Student: The target is a DUF4125 domain-containing protein from Synergistaceae.

Target sequence: MRARAPRTPRRGALVVRRPVPRRAGGRDDAAHKKRIPAETQRNGGMTMKELIKEIIALEWAFFDKVQNEGGRADCQDDFRTFEIMRGSQYEAWDEATLESWRDDLEAAKAEGRNPLAEKYGYMMIIDAPEENRALAAMLPPVSEEKKNLAREITKRLAPQNAAFAARYPLLAAHARPLSGAGGECTSIETYQTGELWTYSERTLRLLAARVSELEARGESYAELVIENGLKRRGFAGLAHAEEILRTRRAGD

Starting minibinder: MESLEELVKRIKKLFAEMKEELAALASDDDDDDDDDDDEIEEIRKKMKKYSKKFSKIVKEIDNDNDEEAEIILYFAHEHLWDMFMSRF

The predicted pose of the binder on its target:
Amino acid sequence: MRARAPRTPRRGALVVRRPVPRRAGGRDDAAHKKRIPAETQRNGGMTMKELIKEIIALEWAFFDKVQNEGGRADCQDDFRTFEIMRGSQYEAWDEATLESWRDDLEAAKAEGRNPLAEKYGYMMIIDAPEENRALAAMLPPVSEEKKNLAREITKRLAPQNAAFAARYPLLAAHARPLSGAGGECTSIETYQTGELWTYSERTLRLLAARVSELEARGESYAELVIENGLKRRGFAGLAHAEEILRTRRAGD
Amino acid sequence: MESLEELVKRIKKLFAEMKEELAALASDDDDDDDDDDDEIEEIRKKMKKYSKKFSKIVKEIDNDNDEEAEIILYFAHEHLWDMFMSRF
């Protein structure tokens, strides 16, 4: 589960918030504001937090059903970790992108597809296309338009991932490598591409616009995802976690 | 007690061992029915073995109740998930 672009350097948790970082922390809308006025309710009155929980629940049902050659994996029984990792990504999205992805998940369910299984399959064929030709024939084909849309997004994310690794090298040492196939673990580039290929073209366009919007505000999508995950684990943000690692390394 | 650096190295080594072992099983794929069932069962045994080893290491990290360990664990889950979920 790595659609969360974890490689974004940043200074302190509050620096990415605008106009007041705590207001941007409205990623947990139900906790910080009055209920949505009746005249402005959206699609049955869902808050952003409720929409994220719905998406995570849909994804968990798909994840629970992924069939591996080695049988059921232990991670398929760890909802708490799943919720943290997926929630960290979705807290960085806007409502329009979330609604579009939710609709994609519902459409896949109706069609008998499993986007979570497809994601891992795409990661395998990206890294080892010759070895996975049979698998590629079993996955939904990815149109050239989708590949182009996904490439446009990863092209924007790549420098964000690199900047994260430069700003937070101790955190980055434990994260995925930026690129490359055949290493010990999947690169950020491969993971992101594989997940993006599971989105509809509409969701890809909306996510691309969201990433650009964040950039226009001086924010990094990649950093937000990692910071959201660290905050869900109880840390104050990227700088806090990096300092913890730095202090422990110096004390050794 | 094993240092956090040593635990991270053990996790990375187990990933490498598991990846190599699963690749060897997959590359020996013939289309004989009986061989296919035996190969899949062998993969399941290997996955269960490595899953238990990883779970033990993660539990050791959790038992330290250490802020550094929690950060490492956050990233370690991504590696574990890739390895276990990339074997369709």
């Amino acid at each position: 589960m790595r659609a969360r672009a974890p490689r974004t350097p940043r200074r302190g948790a509050l620096v990415v918030r605008r106009p007041v970082p705590r207001r941007a922390g409205g990623r947990d809308d139900a906790a910080h504001k009055k209920r949505i006025p009746a005249e402005t309710q959206r699609n049955g009155g869902m808050t952003m937090k409720e929409l994220i929980k719905e998406i995570i629940a849909l994804e968990w049902a798909f994840f629970d059903k992924v069939q591996n050659e080695g049988g059921r994996a232990d991670c398929q029984d760890d909802f708490r970790t799943f919720e943290i990792m997926r929630g960290s990504q979705y807290e960085a999205w806007d409502e329009a992108t979330l609604e579009s992805w939710r609709d994609d998940l519902e459409a896949a369910k109706a069609e008998g597809r499993n986007p979570l299984a497809e994601k891992y399959g795409y990661m395998m064929i990206i890294d080892a296309p010759e070895e996975n030709r049979a698998l590629a024939a079993m996955l939904p084909p990815v149109s050239e338009e989708k590949k182009n849309l996904a490439r446009e997004i990863t092209k924007r994310l790549a420098p964000q991932n690199a900047a994260f690794a430069a700003r937070y090298p101790l955190l980055a040492a434990h994260a995925r490598p930026l690129s490359g196939a055949g290493g010990e673990c999947t690169s950020i580039e491969t993971y992101q591409t594989g997940e993006l290929w599971t989105y509809s073209e509409r969701t890809l366009r909306l996510l691309a616009a969201r990433v650009s919007e964040l950039e226009a505000r001086g924010e990094s999508y990649a950093e937000l995802v990692i910071e959201n995950g660290l905050k869900r684990r109880g840390f104050a943000g990227l700088a806090h976690a990096e300092e913890i690692l730095r202090t422990r390394r110096a004390g050794d | 007690m094993e240092s956090l650096e040593e635990l991270v190295k053990r996790i990375k080594k187990l990933f490498a061992e598991m990846k190599e072992e699963l690749a060897a099983l997959a590359s020996d794929d013939d289309d004989d029915d009986d061989d296919d069932d035996d190969e899949i069962e062998e993969i399941r045994k290997k996955m269960k073995k490595y899953s238990k080893k990883f779970s033990k290491i993660v539990k050791e990290i959790d038992n330290d109740n250490d802020e550094e360990a929690e950060i490492i664990l956050y990233f370690a889950h991504e590696h574990l998930w890739d390895m276990f979920m990339s074997r369709f």

Tutor: All structures and binding outcomes here are computed predictions, not measurements.

Student: Binder Tyr74 lies against target Gly229 and Arg233, and binder Ser86 against target Met124. How does binding shift, if at all, with Tyr74Phe/Ser86Met?

Tutor: Predicted binding shifts upward, making this the running best. Both residues keep their partners, while the phenylalanine adds target Leu230 and the methionine adds target Tyr120 and Met123. Extra nonpolar contact probably helps, though neither edit can be credited alone.

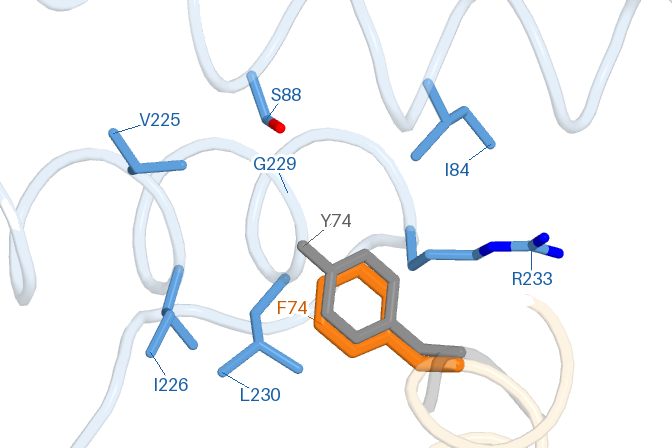
Tyr74Phe, with the old side chain gray, the new one orange, and target residues including Gly229, Leu230 and Arg233 blue. Each close-up shows one of several predicted models, with close polar atoms joined by dashes; the description keeps to bonds found in a majority of the models.

Student: Binder Glu39 sits near the like-charged target Glu69. Should Glu39Val/Phe74Tyr, which also restores the tyrosine, be avoided?

Tutor: Yes, predicted binding drops. The valine finds no lasting partner, the tyrosine adds target Met85, and the binder moves. The hydroxyl may suit this largely nonpolar patch poorly, but the valine could also be responsible.

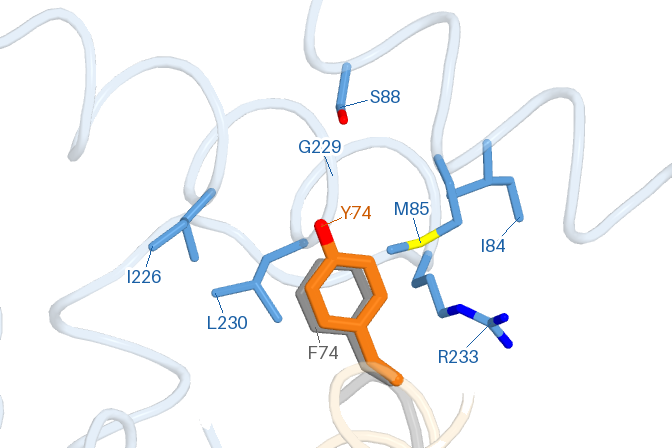
Phe74Tyr beside target Met85, Gly229, Leu230 and Arg233.

Student: Binder Glu67 touches target Phe235 and Ile244, while binder Arg87 touches target Asn68 and hydrogen-bonds to the target's Glu69 backbone. Does Glu67Phe/Arg87His help or hurt?

Tutor: It hurts badly in the prediction. The candidate cannot be placed reliably on the target, so there are no contacts to explain why.

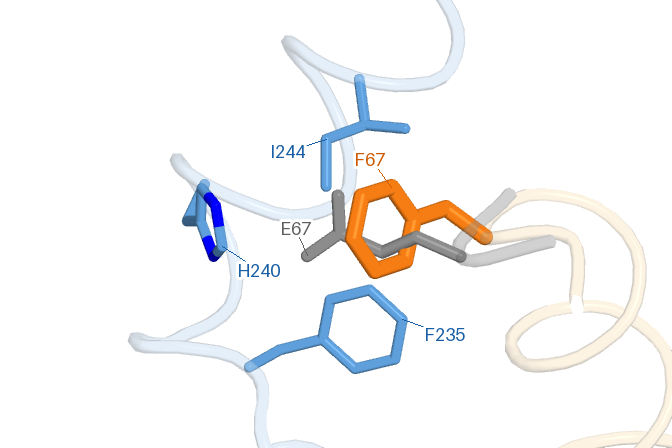
Glu67Phe with target Phe235, His240 and Ile244.

Student: Binder Asp35 has no stable contact, and binder Glu70 grazes target Phe235. With Asp35Leu/Glu70Asp, is binding tightened or loosened?

Tutor: Loosened, by the look of the prediction. The leucine stays unengaged, the aspartate rests on target Phe235, and the binder repositions. These contacts don't explain the loss.

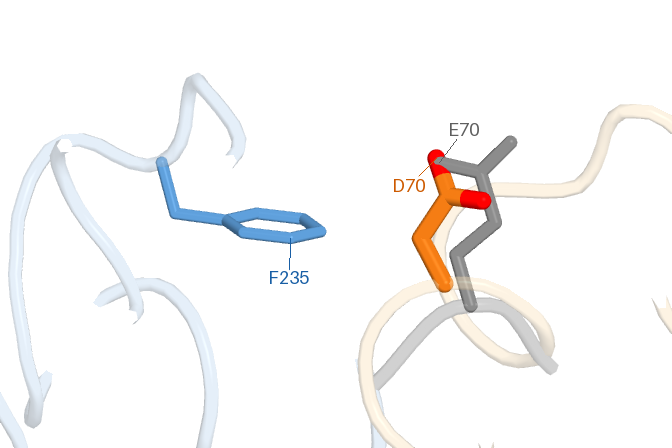
Glu70Asp next to target Phe235.

Student: Binder Asp38 lacks a consistent partner, while binder Phe74 covers target Gly229, Leu230 and Arg233. Is Asp38Glu/Phe74Lys a better binder, a worse one, or equivalent?

Tutor: A far worse predicted binder, with no dependable bound arrangement. Putting lysine's charge on a nonpolar patch beside the positive target Arg233 is the likelier cause.

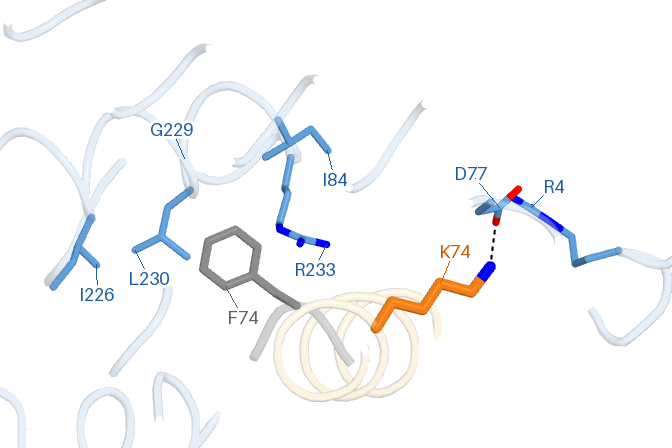
Phe74Lys with target Ile226, Gly229, Leu230 and Arg233.

Student: Binder Trp81 nestles among target Phe63, Cys75, Asp78, Thr81, Phe82 and Met85. Does Asp38Gln/Trp81Leu enhance binding?

Tutor: No, it reduces predicted binding. The binder shifts, the glutamine stays unengaged, and the leucine keeps only target Phe63 and Cys75. Leucine is probably too small for the pocket that tryptophan fills.

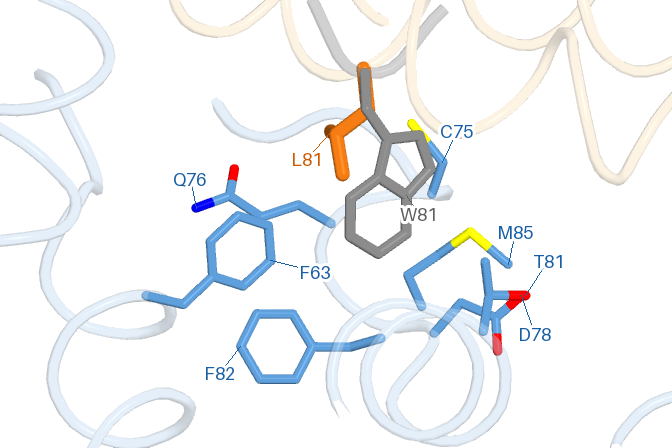
Trp81Leu among target Phe63, Cys75, Thr81, Phe82 and Met85.

Student: Binder Glu2 brushes target Arg248, and binder Glu39 still faces target Glu69. How does binding shift with Glu2Asp/Glu39Leu?

Tutor: It is predicted to shift downward. Neither new residue holds a contact, and the binder moves. As with valine, simply removing the negative charge at binder position 39 seems insufficient.

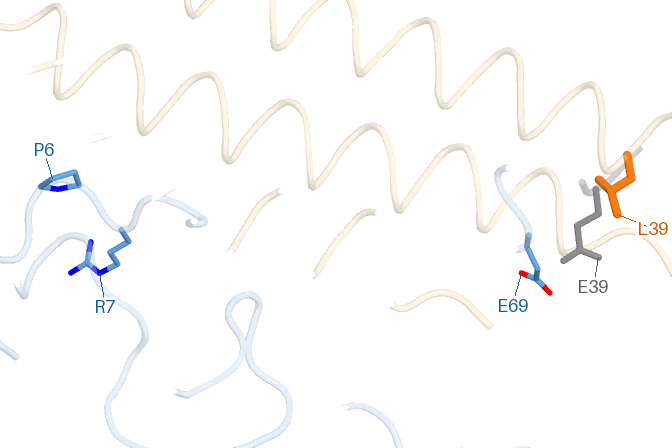
Glu39Leu with target Pro6, Arg7 and Glu69.

Student: Binder His77 rests on target Thr81. Should Glu39Arg/His77Gln, which also reverses the charge facing target Glu69, be avoided?

Tutor: No, it boosts predicted binding, and both edits join the running best. The arginine forms a salt bridge with target Glu69, and the glutamine hydrogen-bonds to target Arg233. Turning repulsion into attraction plausibly helps, as may the new hydrogen bond.

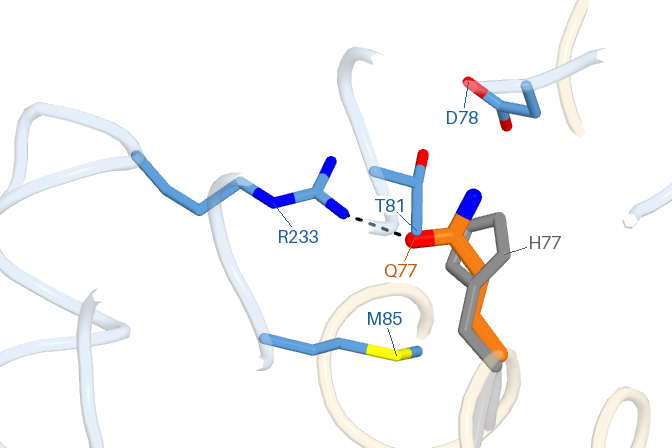
His77Gln near target Asp78, Thr81, Met85 and Arg233.

Student: Binder Arg44 leans on target Gly70, and binder Arg87 shares a backbone hydrogen bond with target Glu69. Does Arg44Ala/Arg87Ala help or hurt?

Tutor: It hurts predicted binding greatly. Neither alanine keeps a contact, the binder shifts, and its Phe74 and Gln77 lose target Arg233. One or both arginines may steady the binder against this target loop.

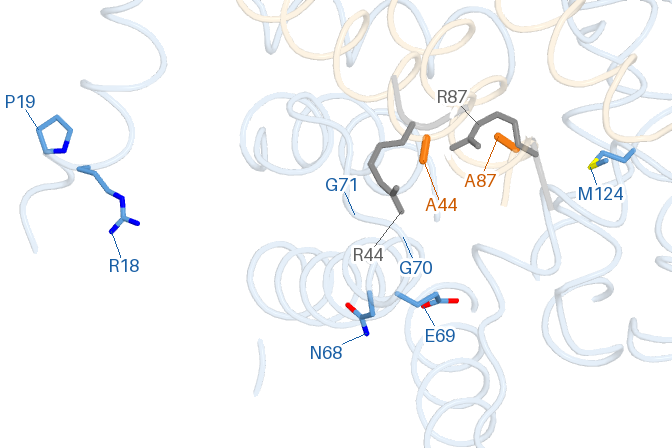
Arg44Ala/Arg87Ala with target Asn68, Glu69, Gly70 and Gly71.

Student: Binder Glu68 touches target Ile244 and forms a salt bridge with target Arg248, while binder Ile72 meets target His174. With Glu68Ala/Ile72Val, is binding tightened or loosened?

Tutor: Tightened, going by the prediction, so this becomes the running best. The alanine still touches target Arg248, without the salt bridge, and the valine keeps target His174. Elsewhere, binder Ser3 and Leu4 reach target Asp252 and binder Asp82 hydrogen-bonds to target Thr186, though binder His79 loses its bond to the target's His174 backbone. Smaller side chains may let neighboring parts settle better.

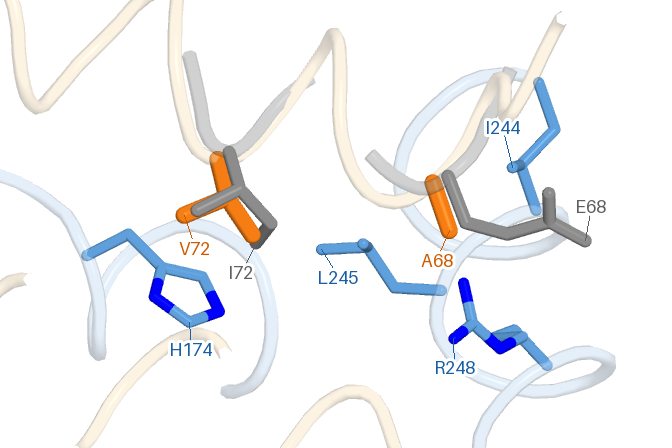
Glu68Ala/Ile72Val beside target His174, Ile244, Leu245 and Arg248.

Student: Binder Ser3 touches target Asp252, and binder Ile71 sits among target Phe235, Ala241, Ile244 and Leu245. Is Ser3Leu/Ile71Lys better, worse or equivalent?

Tutor: Far worse as modelled, with no trustworthy placement. Burying a charge in that hydrophobic cluster is the probable cause, although the leucine may contribute.

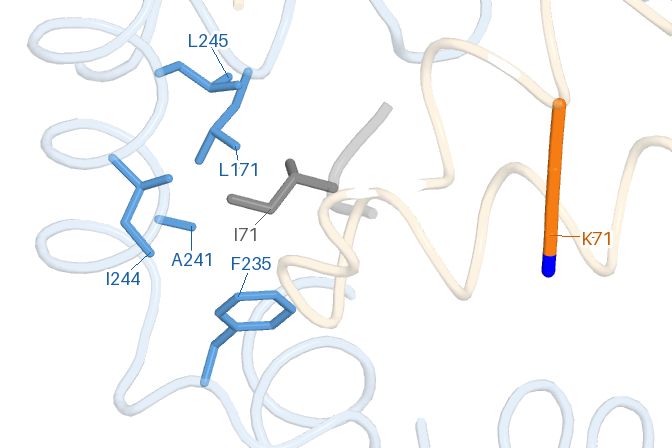
Ile71Lys laid onto the earlier design's pose, with target Leu171, Phe235, Ala241, Ile244 and Leu245.

Student: Binder His79 touches target Cys185 and hydrogen-bonds to the target's Glu184 backbone, while binder Phe74 still covers its patch. Does Phe74Met/His79Lys enhance binding?

Tutor: No, predicted binding is about unaltered, so the running best stays. The methionine keeps target Leu230 and Arg233. The lysine lies along target Ala175, Arg176 and Cys185 and hydrogen-bonds to the target's His174 backbone. Each may be a fair substitute, or their effects may cancel.

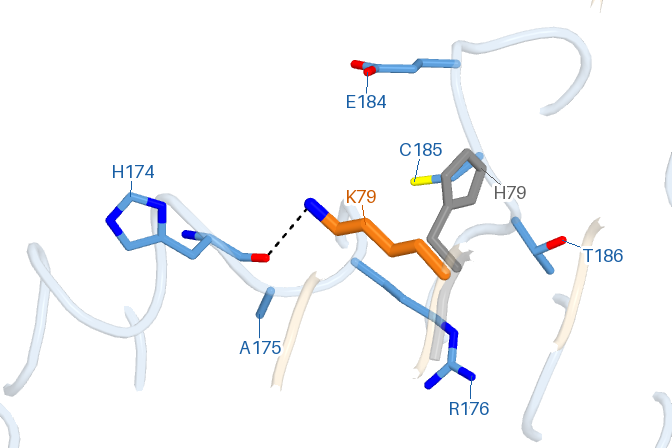
His79Lys among target His174, Ala175, Arg176, Glu184 and Cys185.

Student: Binder Ala69 only skims target Arg248, and binder Arg87 retains its backbone bond to target Glu69. How does binding shift with Ala69Leu/Arg87Gly?

Tutor: Sharply downward in the prediction, leaving no reliable complex. Glycine may make the binder's tail too flexible, or leucine may crowd its fold. Each candidate replacing binder Arg87 fares far worse, though always alongside another edit.

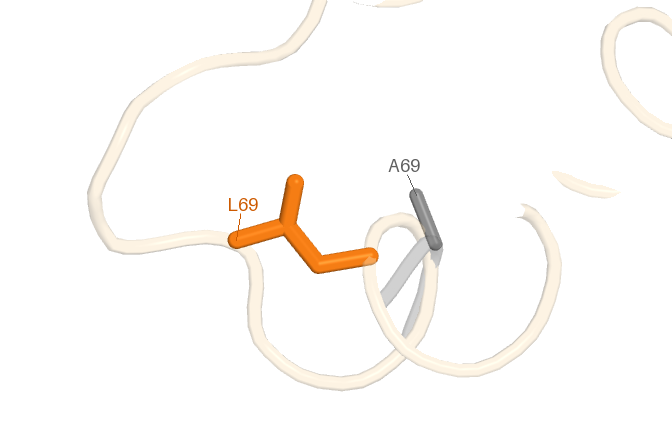
Ala69Leu laid onto the earlier design's pose, with no target residue close enough to draw.

Student: Binder Asp29 and Leu80 make no lasting target contact. Should Asp29Ser/Leu80Tyr be avoided?

Tutor: Not necessarily; it's predicted to be about neutral, and isn't carried forward. The serine stays unengaged, while the tyrosine touches and hydrogen-bonds to target Asp74. That bond may merely replace bonds to water.

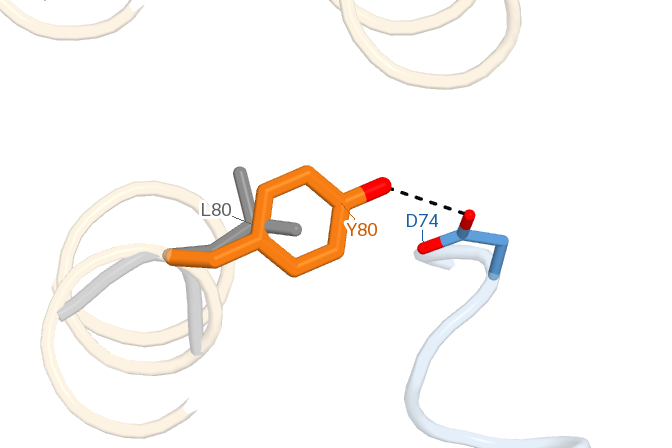
Leu80Tyr next to target Asp74.

Student: Binder Glu70 lightly contacts target Phe235, and binder Gln77 hydrogen-bonds to target Arg233. Does Glu70Trp/Gln77Arg help or hurt?

Tutor: It hurts predicted binding severely. The tryptophan lies against target Arg233 and Phe235, and the arginine meets target Thr81 without keeping the hydrogen bond. The binder shifts, rearranging its N-terminal contacts. Added bulk, or more positive charge near target Arg233, may be responsible.

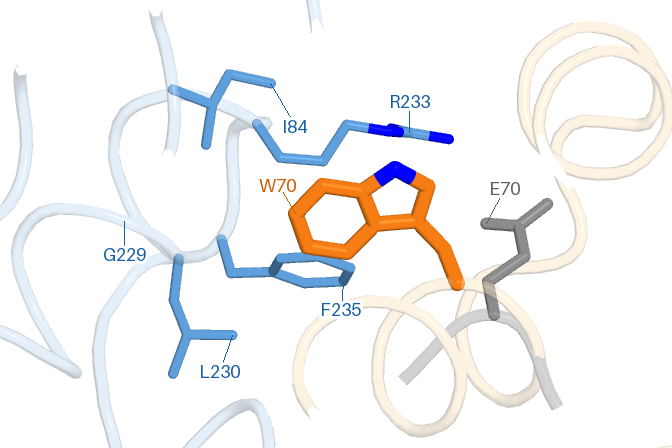
Glu70Trp with target Gly229, Leu230, Arg233 and Phe235.

Student: Which design comes out best overall?

Tutor: The one carrying Glu39Arg/Glu68Ala/Ile72Val/Tyr74Phe/His77Gln/Ser86Met. It is predicted to bind far better than the start, with a confidently modelled interface.

Its sequence: MESLEELVKRIKKLFAEMKEELAALASDDDDDDDDDDDRIEEIRKKMKKYSKKFSKIVKEIDNDNDEAAEIVLFFAQEHLWDMFMMRF

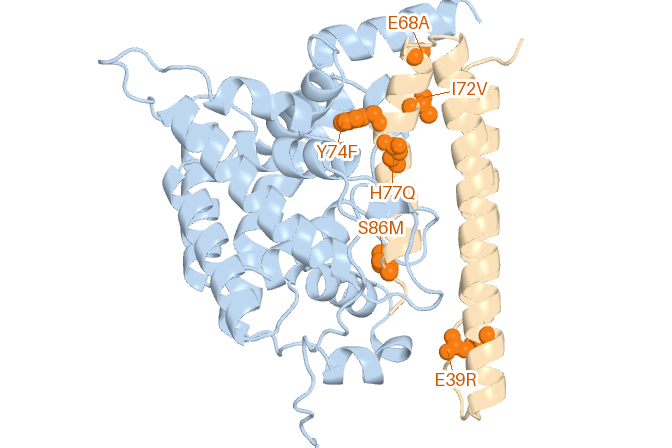
The whole final complex, with the target pale blue, the binder pale orange, and side chains that differ from the start as orange spheres.

Student: What does this target want from a binder?

Tutor: The predictions favor a hydrophobic face on the binder's third helix and tail: isoleucine at 71, nonpolar phenylalanine or perhaps methionine at 74, bulky tryptophan at 81 and methionine at 86. Binder Phe75, Met85 and Phe88 extend that face, and binder Glu78 and Asp82 pair with target Arg176, though no edit tests these.

Around that core, they favor a positive binder residue 39 facing target Glu69, a neutral hydrogen-bonding residue 77 facing target Arg233, small side chains at binder positions 68 and 72, and keeping binder Arg44 and Arg87. They disfavor lysine at binder position 71 or 74, shrinking 81, and combining tryptophan at 70 with arginine at 77. Because the edits come in pairs, each single-position preference remains an inference.